The starting design was a 91-residue helical minibinder set against recombination endonuclease VII from Mycobacterium avium.

Target sequence: MNKNTERSRRYRERHANDLAYQERRRQSRKTSEFVERRWRRRGSNATVEGFKSFFDAQSGRCALCRIVFEHTPDFDHCHVCEDPRGLLCNPCNRILGLYERRGMRRRVWNEDDVVAYLETCSCYIDYD

Starting binder sequence: DDEDIIEEFLHVFLRYMRLLAQLEEAKSSSSSSSSSSGKSEKELEKEFKALKPVFKFKQKEFLEYYEKNKDKDNENKEDMETVMDLIKSFQ

Every structure and every effect on binding described here was predicted by computation, not measured.

The binder presented helices 1 and 3 to the target. On helix 1, L10, F13, L14, M17 and A21 covered a largely nonpolar surface that included target L64, C65, I67, P91, I95 and L98, while binder R18 paired with target D113. On helix 3, E78 and D79 formed salt bridges in the basic patch around target R101 and R102, and binder L86 rested on target P91 and R94. This design was the first baseline, the best design so far against which a variant was judged.

## Variant 1

H11M/R15L/M17W was predicted to be strongly damaging. Binder M17 had nestled among target C65, I67, P91 and C92, and binder H11 had lain against target M104, V108 and E111; binder R15 had no lasting partner. The variant could not be placed reliably. Tryptophan may have been too bulky for the methionine site, though that edit was not tested alone.

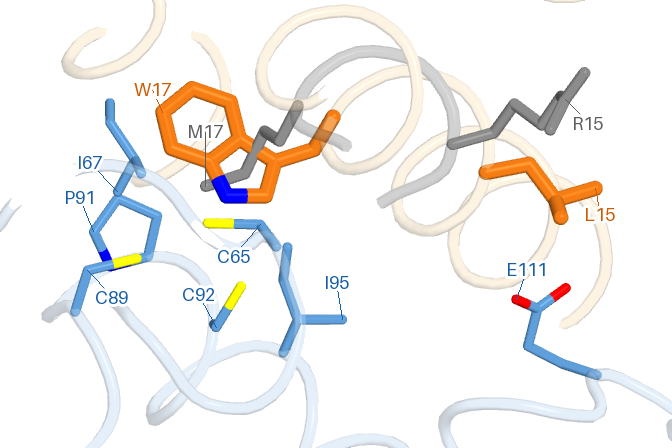
Binder M17W and R15L near target C65, I67, P91 and C92, with old side chains gray, new ones orange and target residues blue. Each close-up shows one of several predicted models, with close polar atoms joined by dashes; a bond that most other predictions lack is treated as absent in the text.

## Variant 2

The pair L51S/L86F was predicted to be damaging. Binder position 51 stayed outside the interface. At binder position 86, phenylalanine kept target P91 but exchanged target R94 for C92 and I95. Binder M17 meanwhile lost target C65 and P91, suggesting that the larger ring competed with helix 1 for the same surface.

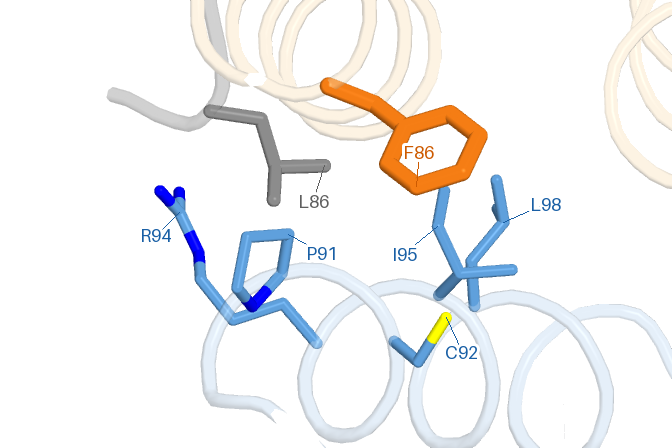
Binder L86F beside target P91, C92, R94 and I95.

## Variant 3

For R18W/D85W, the predicted effect was severely damaging. Binder R18 had hydrogen-bonded to the backbone of target L64 and formed a salt bridge with target D113, whereas binder D85 only grazed target R94. No dependable complex emerged. Losing the arginine is a plausible cause, since tryptophan cannot supply its charge.

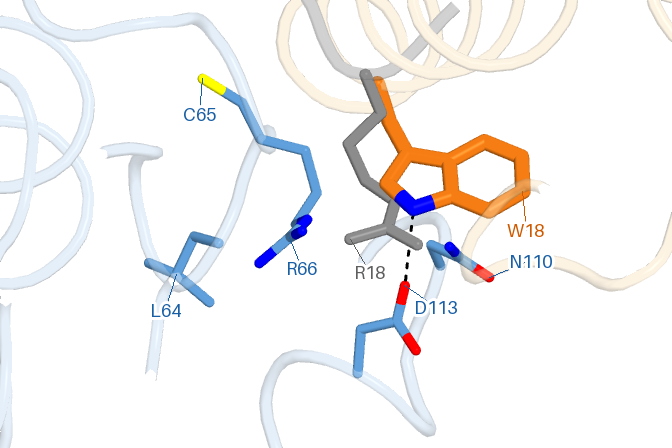
Binder R18W with target L64, C65 and D113.

## Variant 4

E7A/L86P was predicted to be highly damaging. Binder A7 touched target V108 but lacked the glutamate's salt bridge to target R102. Binder P86 still met target P91 and R94, as leucine had. Proline has no backbone amide hydrogen, however, so it may have weakened helix 3 in a way the contacts did not reveal.

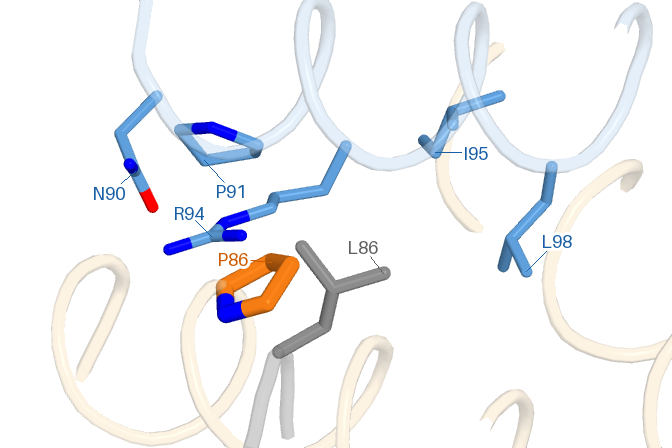
Binder L86P facing target P91, R94 and I95.

## Variant 5

The combination M17V/A21W was predicted to be strongly damaging, and its position on the target was uncertain. In the baseline, binder M17 reached target P91 and C92, and binder A21 sat against target R66 and I67. Valine may have fallen short at the first site, or tryptophan may have overfilled the second.

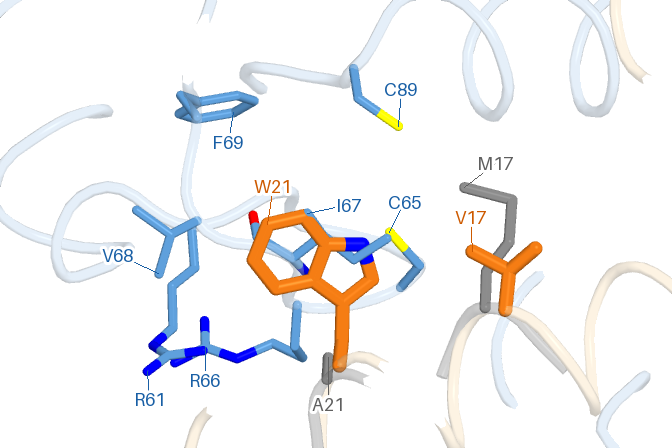
Binder A21W and M17V, overlaid on the baseline pose, near target C65, R66 and I67.

## Variant 6

With D4W/D79I, the change was predicted to be very damaging. Binder D4 had no consistent contact, but binder D79 had touched target L98 and formed salt bridges with target R101 and R102. The variant had no trustworthy placement, perhaps because isoleucine offered those arginines no opposing charge.

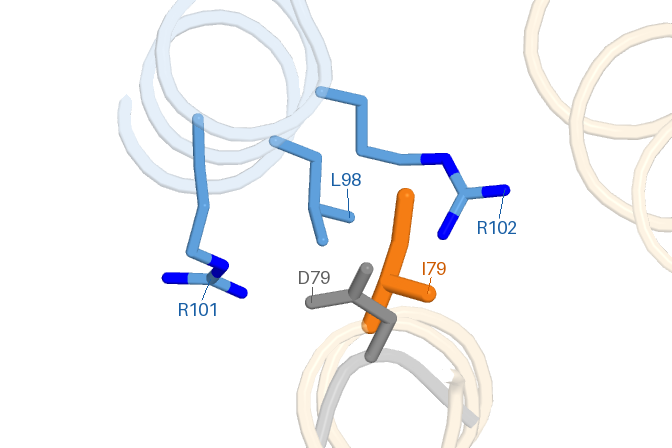
Binder D79I, overlaid on the baseline pose, with target L98, R101 and R102.

## Variant 7

R18V/D79W was predicted to be severely damaging. It removed both the binder arginine that had paired with target D113 and the binder aspartate that had paired with target R101 and R102. No clear binding arrangement remained, and either loss could have been responsible.

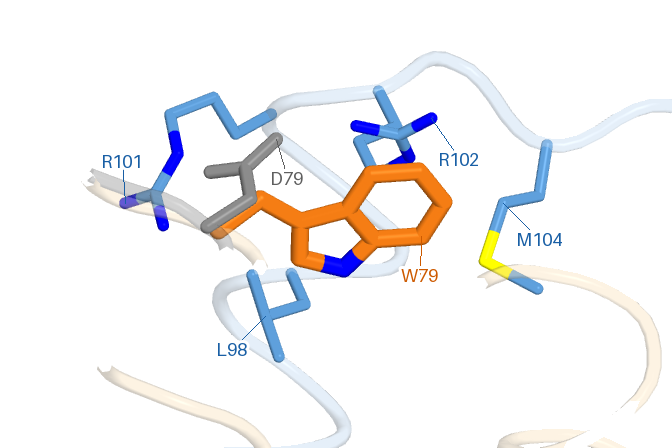
Binder D79W, overlaid on the baseline pose, near target L98, R101 and R102.

## Variant 8

The prediction for E3R/D79P was strongly damaging, with no reliable complex to inspect. Binder E3 had only brushed target R102, while binder D79 had been paired with it. An arginine approaching this basic patch could be repelled, and proline would remove a complementary charge while possibly distorting helix 3.

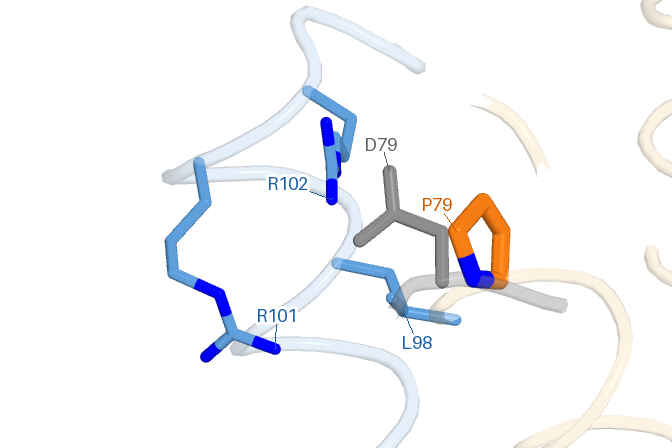
Binder D79P beside target L98, R101 and R102.

## Variant 9

E3D/E7N was predicted to be advantageous. Binder D3 formed a salt bridge with target R102, which the longer glutamate had scarcely touched. Binder position 7 traded its own salt bridge to that arginine for a hydrogen bond and gave up target M104. Together, the shorter side chains may have held the arginine in a better geometry. Both edits entered the baseline.

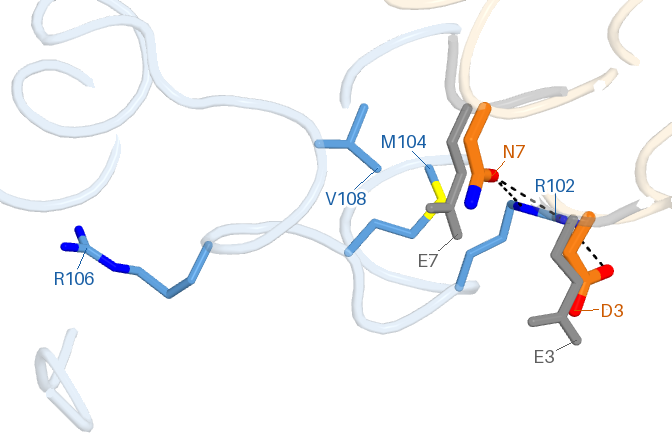
Binder E7N and E3D near target R102, M104 and R106.

## Variant 10

E24D/T82R/D85F was predicted to be tolerated, with essentially no net change. Binder F85 packed against target R94, previously only grazed, and binder V83 gained target L98. However, binder D24 lost the salt bridge to target R61, and binder R82 brought a positive charge close to target R101. Gains and costs may have cancelled. The edits were not kept.

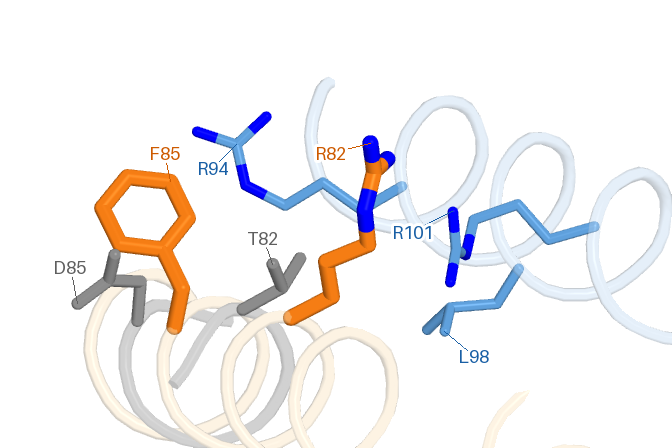
Binder T82R and D85F with target R94, L98 and R101.

## Variant 11

The edits L14P/N76H were predicted to be damaging. Binder position 76 remained marginal beside target R102. Binder P14 settled against target I95 and V114, which leucine had only skimmed, but binder M17 lost target P91 and C92, and binder A21 lost target I67. Proline may have disturbed the following turns of helix 1.

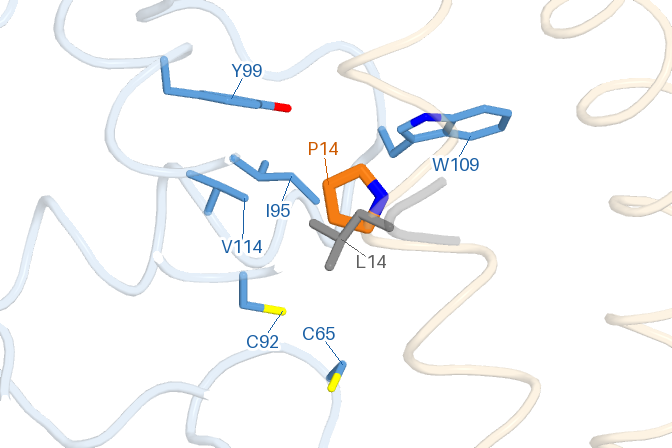
Binder L14P among target C65, C92, I95 and V114.

## Variant 12

L14F/R18W/A21L was predicted to be highly damaging. Binder F14 made firmer contact with target I95 and V114. Binder W18 kept target C65 but lost the polar links to target L64 and D113, and binder L21 met target C65 instead of R66 and I67. Added nonpolar bulk apparently could not replace the original interactions.

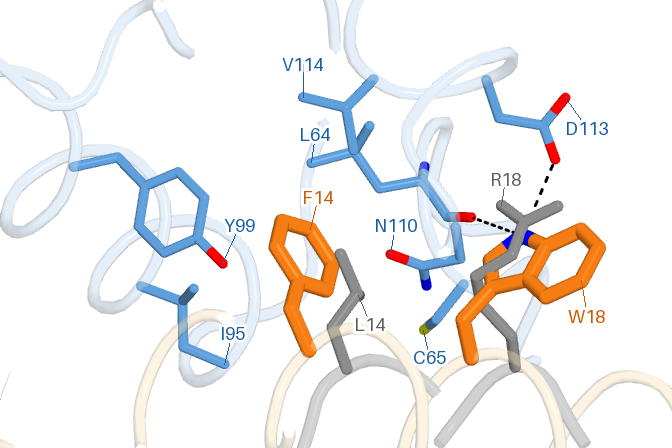
Binder L14F and R18W near target L64, C65, I95 and D113.

## Variant 13

For E24Q/S37K/T82S, the predicted effect was advantageous. Binder Q24 exchanged the salt bridge with target R61 for packing on target V68 and a hydrogen bond to its backbone; an amide can donate such a bond, whereas a carboxylate cannot. Binder S82 preserved threonine's contacts with target L98 and R101, and binder loop position 37 remained unengaged.

Elsewhere, binder N76, V83 and S89 gained target R106, L98 and R94, respectively. Both helices may therefore have fitted better, although no single edit can be credited. All three were carried into the baseline.

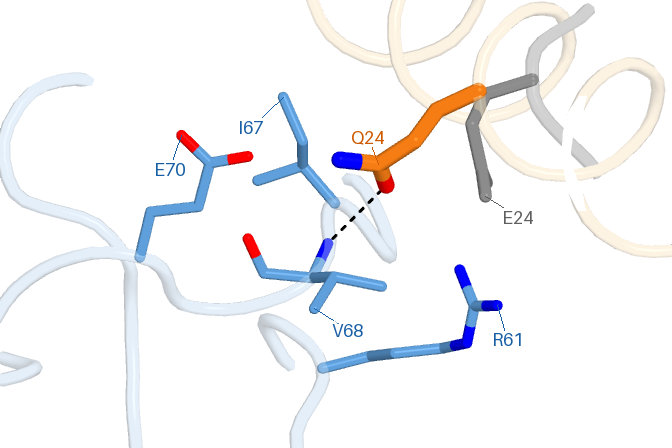
Binder E24Q with target R61, I67, V68 and E70.

## Variant 14

R18V/A21D/L86Q was predicted to be severely damaging and gave no credible placement. It removed the binder's link to target D113, put a charge where alanine had met target R66 and I67, and made polar the side chain covering target P91, R94 and I95. Any of these could have contributed.

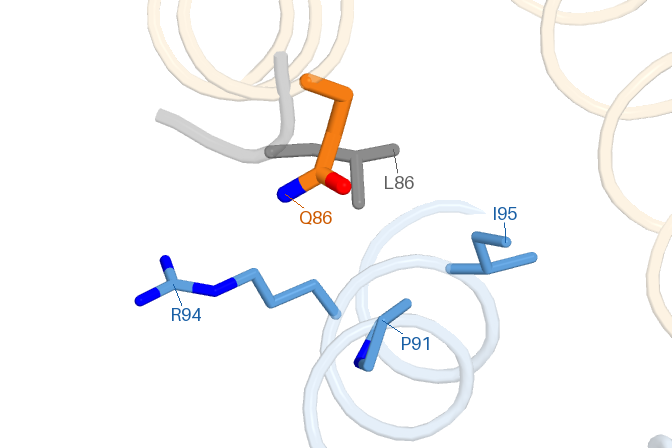
Binder L86Q, overlaid on the baseline pose, beside target P91, R94 and I95.

## Variant 15

Together, I6M/E78D/S89N were predicted to be very damaging. Binder M6 added target Y99 and M104 to its contacts, but binder D78 no longer held target R101, and binder N89 lost target R94. The binder shifted, parting its D3 and N7 from target R102. The new packing seemingly did not repay the lost arginine interactions.

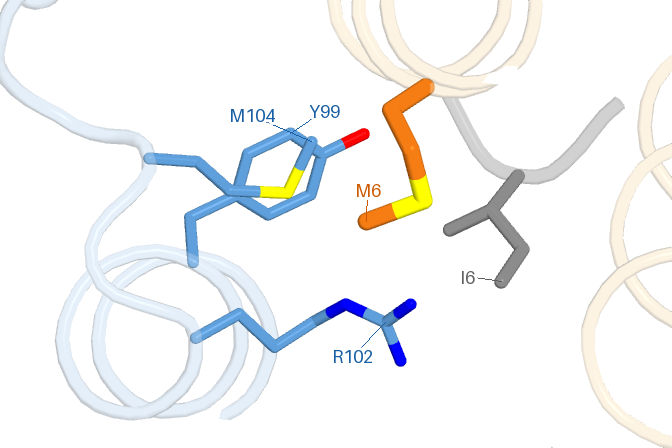
Binder I6M near target Y99, R102 and M104.

## Variant 16

L14F/A21D/F90Y was predicted to be strongly damaging. Binder L14 had lain against target L64 and E111, binder A21 against target R66 and I67, and binder F90 against target P91. These sites may have been unsuited to added bulk or polarity, but the modelled complex was too uncertain to tell.

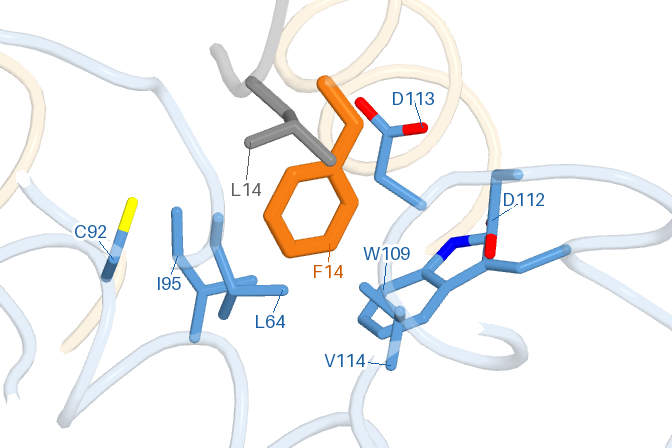
Binder L14F among target L64, C92, I95 and V114.

## Variant 17

Introducing Q24W/E78Y was predicted to be highly damaging. Binder W24 hardly reached target V68 and lost the backbone hydrogen bond. Binder Y78 still lay against target R101 but could not form a salt bridge, and binder S82 lost its hydrogen bond to that arginine. Aromatic rings appeared to be poor substitutes for these polar groups.

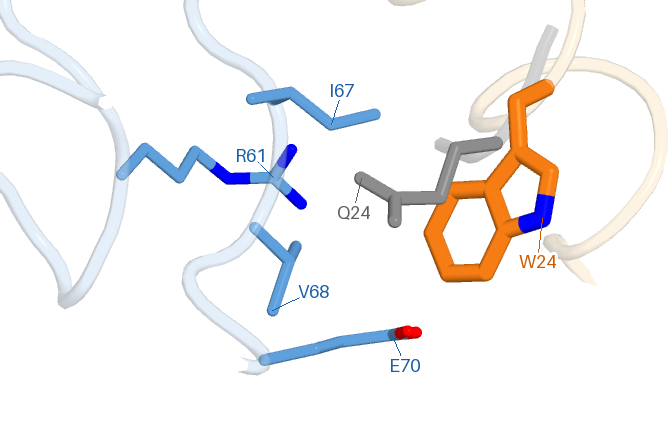
Binder Q24W with target R61, I67, V68 and E70.

## Variant 18

I6V/E78P/L86F was predicted to be severely damaging. Binder V6 gained target Y99, but binder P78 let go of target R101 and binder F86 lost target I95. The binder moved, also breaking the links from its D3 to target R106 and its N7 to target R102. Lost charge, helix strain and bulk are all possible causes.

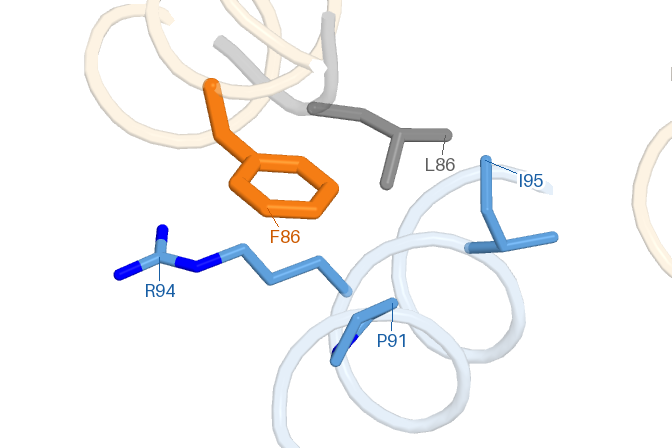
Binder L86F beside target P91, R94 and I95.

## The final design and what the target favors

The best design was variant 13, which carried E3D/E7N/E24Q/S37K/T82S relative to the start. Together these edits were predicted to be strongly advantageous, and the interface was modelled with confidence.

Final binder sequence: DDDDIINEFLHVFLRYMRLLAQLQEAKSSSSSSSSSKGKSEKELEKEFKALKPVFKFKQKEFLEYYEKNKDKDNENKEDMESVMDLIKSFQ

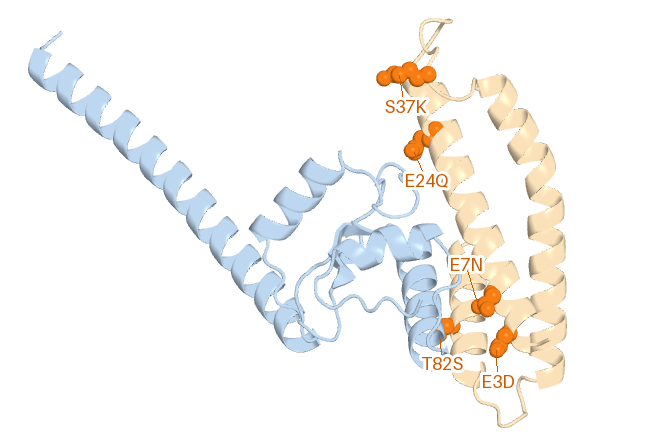
The final complex, with the target pale blue, the binder pale orange and side chains that differ from the start as orange spheres.

The predictions favored a nonpolar center of moderately sized side chains. Binder L10, F13, L14, M17 and A21 on helix 1, with V83, L86 and F90 on helix 3, covered the surface around target C65, I67, P91, I95 and L98. Variants that replaced the binder's flexible M17, small A21, or leucines at 14 and 86 all fared worse, though each carried other edits too.

Around that center, the predictions favored matched polar partners. Binder R18 served both target D113 and the backbone of target L64, and the amide of binder Q24 reached the backbone of target V68. Target R101, R102, R105 and R106 were best met by acids at binder positions 3, 78 and 79, supported by small hydrogen-bonding side chains at 7, 76 and 82. The changes to avoid, on this computed evidence, were prolines in the contacting helices, tryptophans in place of fitted interface residues, and removal of the charges at binder positions 18, 78 and 79.